# Minibinder design against a bacterial esterase

The target was an esterase from bacteria.

Target sequence: MKREYFRWHSPRLGLELGIVVFGHWGAPLVGFPTSAGDEFELEGQSMVGALSDFIDGGKVKLYTVNSVNNYGFYNKAAHPFHRSYVQAMFDAYLREEVVPFIWDNCQTQGIAISTMGASFGAYHAANTLFKHPDVIKRCFAMSGVYDLKKFMDGLYDDNFYFNNPVDYLANLNDPGLLEQLATCDIHFATGTGPWEDSGQSYQLSEVLSRKGIPHHLDNWGPDGGHDWPFWKHEMREYIGRLF

Starting binder sequence: MKKFDVSSEEAMREFAESLSERTLEDFIRFLKEALNKLDDDDTIHVIFSDGNQYRIRGKSLEKIYKLAKERRNR

All structures and binding outcomes described here were computed, not measured.

Step 1. Four replacements were made in the starting binder: F30→W and K37→V in helix 2, and T43→Y and H45→I in strand 2. The starting design could not be placed reliably on the target, so none of the old residues had known partners. Together the changes were predicted to impair binding. The variant could not be placed either, leaving no contacts to explain the result, and the starting design remained the current lead.

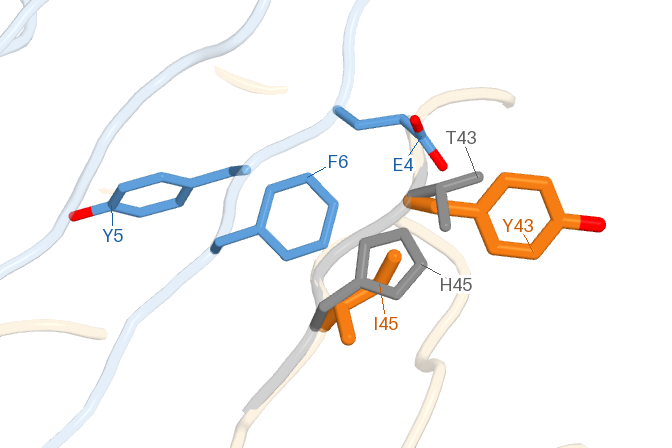
Binder replacements H45→I and T43→Y with target E4, Y5 and F6; in the close-ups, old side chains are gray, new ones orange and target residues blue. Here and below, any dashes link polar atoms that lie close in one sampled model; the description keeps to bonds found in a majority of the models.

Step 2. H45→V was tried alone, exchanging a polar ring with no assignable partner for a small, β-branched side chain. Predicted binding was essentially unchanged, and the replacement was not kept. Valine generally suits a β-strand, but in this background it did not give the binder a defined position on the target.

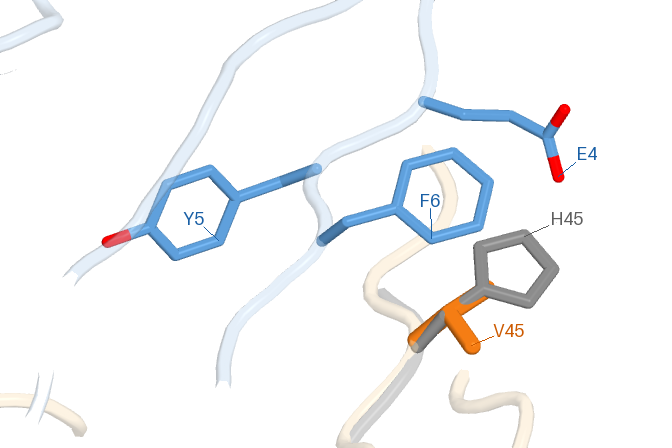
Binder replacement H45→V with target E4, Y5 and F6.

Step 3. T43→N and H45→M changed the same strand, where neither old residue had established contacts. This variant was predicted to bind more weakly and was dropped. Its placement stayed uncertain. Asparagine favors strands less than threonine does, which may have contributed, but the two replacements were not tested apart.

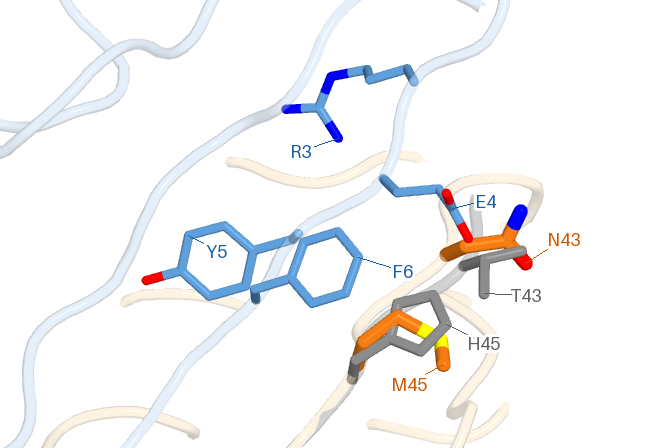
Binder replacements H45→M and T43→N with target R3, E4, Y5 and F6.

Step 4. T43→Q and V46→E put longer polar side chains in place of two β-branched residues of strand 2, again with no known target partners. The pair was predicted to impair binding and was discarded. No dependable binding arrangement emerged. The changes may have destabilized the binder's own sheet, though there were no contacts to support an explanation.

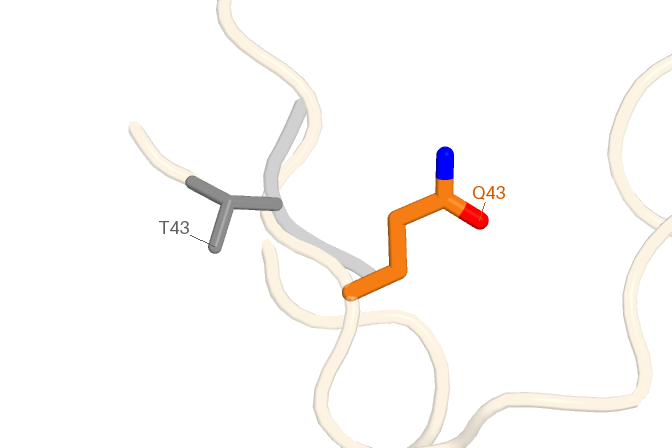
Binder replacement T43→Q, with the old binder superimposed on the new pose and no target residue near enough to draw.

Step 5. Q53→R added a positive charge to strand 3, at a position whose contacts were likewise unknown. Weaker binding was predicted, so the starting design stayed the current lead. The variant also lacked a trustworthy pose, and the cause was unclear.

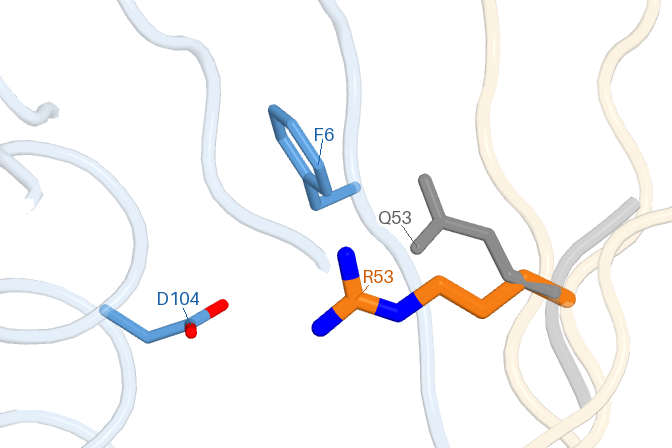
Binder replacement Q53→R with target F6 and D104.

Step 6. D26→S removed a negative charge from helix 2, and L38→F introduced an aromatic ring in the loop after it. Neither old residue had a defined contact. The combination was predicted to improve binding greatly and became the current lead. The binder now took up a defined position, with its strand 2 paired to a target strand through backbone hydrogen bonds at target Y5 and R7. Binder F38 lay against target R3, Y5 and F40, while binder S26 only grazed target R7 and E16. The phenylalanine plausibly fitted this largely aromatic patch better than leucine, and serine may have relieved repulsion from target E16. The share of each replacement was unknown.

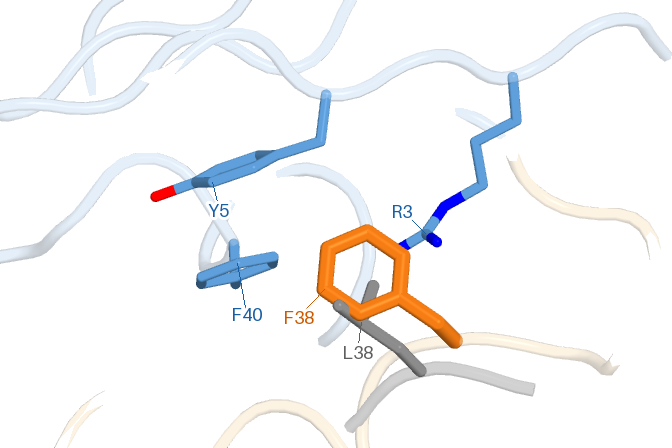
Binder replacement L38→F with target R3, Y5 and F40.

Step 7. D50→K reversed a charge in the loop between binder strands 2 and 3, where the aspartate made no lasting contact with the target. The variant was predicted to bind far more weakly and was set aside. The defined pose disappeared, which no direct contact of D50 could explain. Aspartate often stabilizes turns, so one possibility was that it helped hold strand 2 in shape.

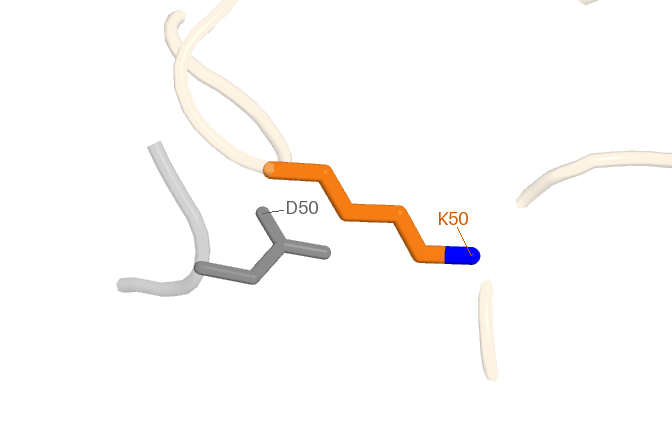
Binder replacement D50→K, with no target residue near enough to draw.

Step 8. H45→V was tried again, now alongside S26 and F38. In the current lead, the histidine hydrogen-bonded to target E4, rested against target F6 and paired through its backbone with target Y5 and R7. This time the replacement was predicted to improve binding by a large margin, and it was kept. Valine gave up the bond to E4 but retained the F6 contact and the backbone pairing. Hydrogen bonds also appeared along helix 2, from binder R22 to target H9, binder T23 to target E16 and binder S26 to target R7. Valine probably steadied the paired strand and let the helix settle. The contrast with step 2 suggested that this helped only once the binder had a defined way to dock.

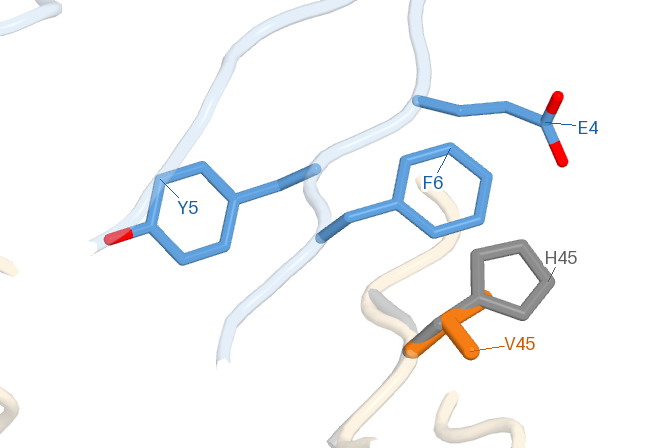
Binder replacement H45→V with target E4, Y5 and F6.

Step 9. S8→T, R22→E, T43→V and V45→Y were made together. Binder S8 had no persistent target contact, whereas R22 lay against target H9 and hydrogen-bonded to it. Binder T43 and V45 took part in the strand pairing, with V45 also touching target F6. The set was predicted to impair binding severely and was not carried forward. Binder T8 made no stable contact, V43 and Y45 preserved the pairing, and Y45 kept F6 while adding packing and a hydrogen bond with target E4. Binder E22, however, only brushed target H9 and G14. The weakened H9 contact, a new negative charge near target E16 or the bulk of Y45 could each have contributed. The added contacts with E4 did not rescue the variant.

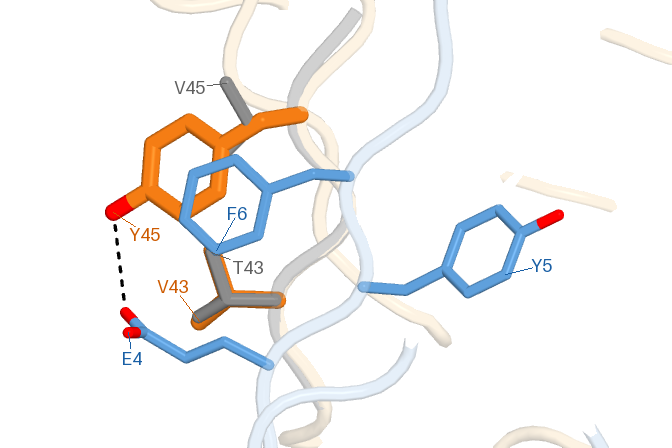
Binder replacements V45→Y and T43→V with target E4, Y5 and F6.

Step 10. R22→Q and I47→V shortened two interface side chains. Binder R22 engaged target H9, and I47 leaned on target W8 while its backbone bonded to target R7. The resulting design was predicted to bind more weakly, and the current lead was retained. Binder Q22 lost H9 and made only slight contact with target G14. Binder V47 kept the backbone bond but no longer reached W8. Either loss could have accounted for the decline.

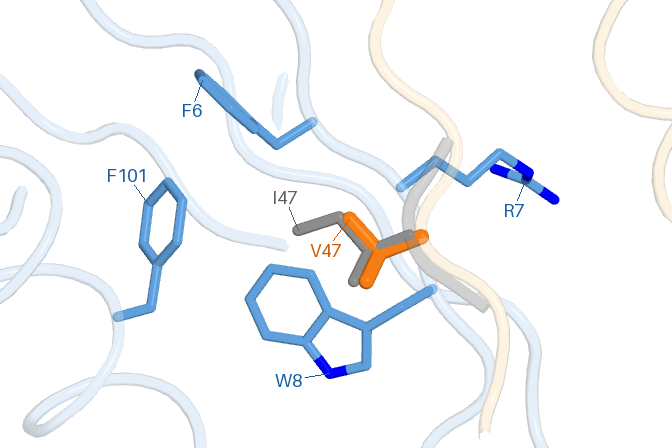
Binder replacement I47→V with target F6, R7, W8 and F101.

Step 11. R22→Y alone put an aromatic ring in place of the arginine that packed and hydrogen-bonded with target H9. It made no appreciable difference to predicted binding and was not adopted at this step. Tyrosine still lay against H9, but its hydrogen bond went to the backbone of target G14. This looked like an even trade, suggesting that the position needed to cover H9 more than it needed a positive charge.

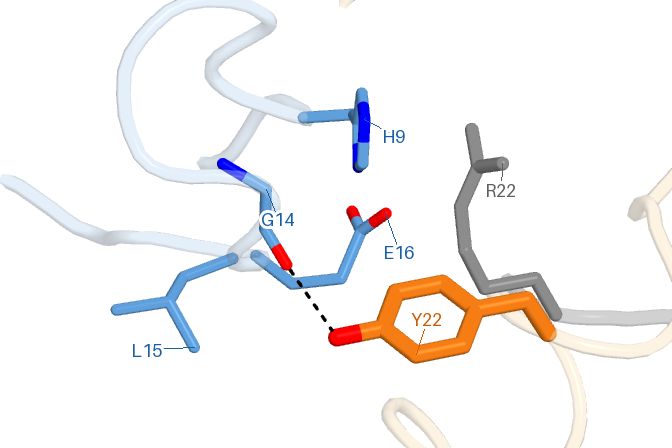
Binder replacement R22→Y with target H9, G14, L15 and E16.

Step 12. F30→I and I44→V reduced the size of two hydrophobic residues. Binder F30 sat against target Y5, R7 and F40, and binder I44 also touched Y5. Much weaker binding was predicted, and both replacements were dropped. The variant could no longer be positioned reliably. Isoleucine probably could not reproduce the broad face that phenylalanine offered to the aromatic rings and the arginine, although F30→I was not tested alone.

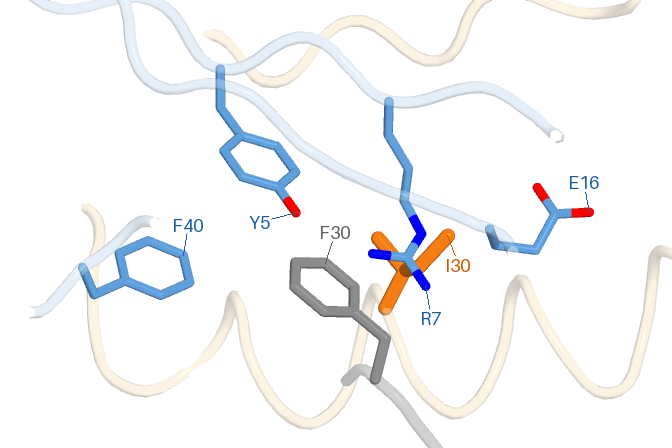
Binder replacement F30→I, with the variant superimposed on the earlier design's pose and target Y5, R7, E16 and F40 drawn.

Step 13. S8→N in a loop and K63→Q in helix 3 altered binder residues that had no sustained contact with the target. Predicted binding stayed about the same, and neither was kept. The new side chains did not engage the target either, consistent with mild polar changes away from the interface.

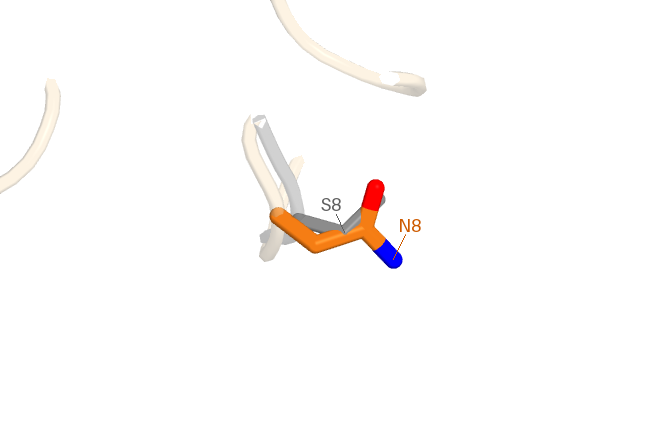
Binder replacement S8→N, with no target residue near enough to draw.

Step 14. R22→Y and I44→V returned, joined by R29→E and F48→D. Binder R22 contacted target H9 and I44 contacted target Y5, while R29 and F48 had no steady partners on the target. The four together were predicted to improve binding, and the variant became the current lead. Binder Y22 lay against target H9 and E16 and hydrogen-bonded to the G14 backbone, and V44 maintained the Y5 contact. Binder E29 and D48 made no lasting contacts, but the unchanged binder R55 formed a salt bridge with target E4. Since R22→Y had been neutral alone, the gain probably involved the other replacements, perhaps through a small shift in the sheet. The tolerance of V44 here also pointed to F30→I as the likelier problem in step 12.

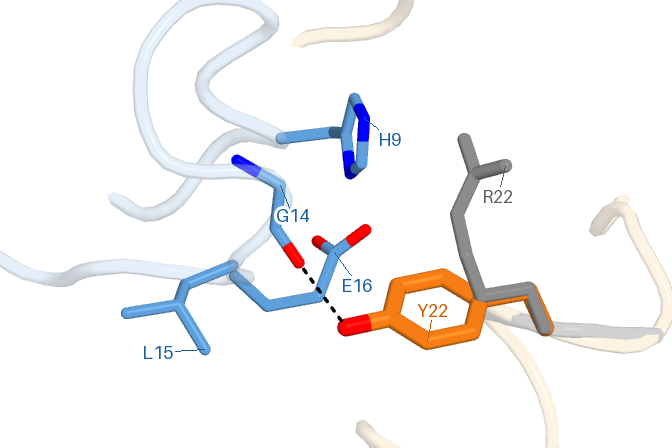
Binder replacement R22→Y with target H9, G14, L15 and E16.

Step 15. A34→N in helix 2 and R57→K in strand 3 changed two residues without stable target contacts. This design was predicted to bind more tightly, and both replacements were kept. Binder N34 reached target F40, while K57 had no consistent partner. The longer side chain at 34 may have filled space beside the F40 ring, though its effect was not isolated.

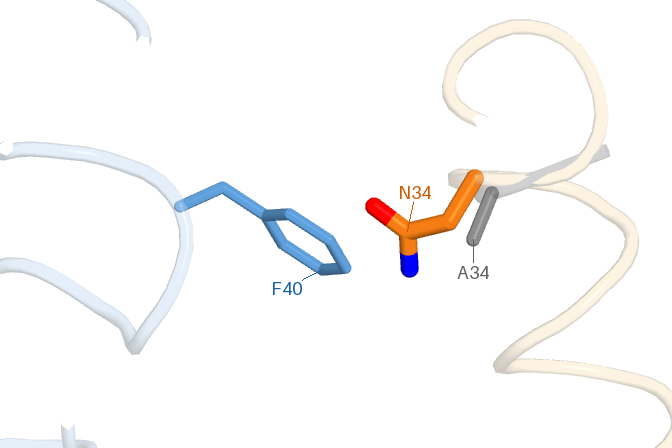
Binder replacement A34→N with target F40.

The design from step 15 was the best overall. It had a confidently modelled interface and was predicted to bind far more tightly than the starting binder. It carried R22→Y, D26→S, R29→E, A34→N, L38→F, I44→V, H45→V, F48→D and R57→K.

Final binder sequence: MKKFDVSSEEAMREFAESLSEYTLESFIEFLKENLNKFDDDDTVVVIDSDGNQYRIKGKSLEKIYKLAKERRNR

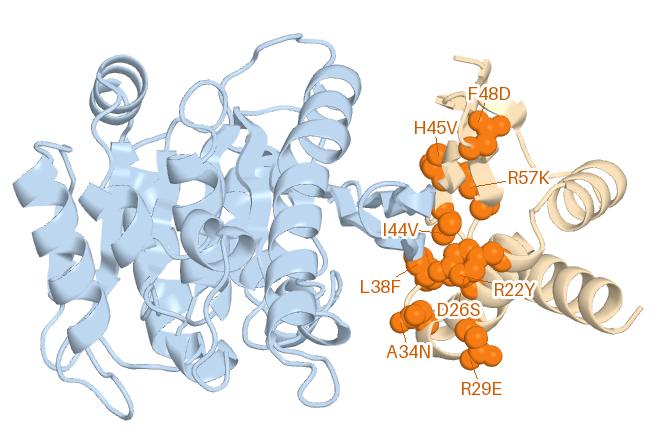
The final complex, with the target pale blue, the binder pale orange and side chains that differ from the start shown as orange spheres.

For this target, the predictions favored a binder that paired a strand with the target's own and laid a helix alongside it. Binder positions 43, 45 and 47 supplied the backbone hydrogen bonds to target Y5 and R7. Valine was preferred to histidine at 45, against target F6, while isoleucine at 47 reached target W8 and F101.

The patch around target Y5 and F40 was best served by phenylalanines at binder 30 and 38, supported by a small hydrophobic residue at 44 and by binder N34 and K37. Binder F27 and F30 covered target R7. At 22, a large side chain able to rest on target H9 and form a hydrogen bond was favored, either arginine or tyrosine. Small hydroxyl residues at binder 23 and 26 bonded to target E16 and R7, respectively, and salt bridges joined binder D42 to target R3 and binder R55 to target E4.

The predictions argued against lysine at binder 50, even though that position lay outside the interface. With less certainty, because these came in combination, they also disfavored isoleucine at 30, glutamate or glutamine at 22, tyrosine at 45 and valine at 47.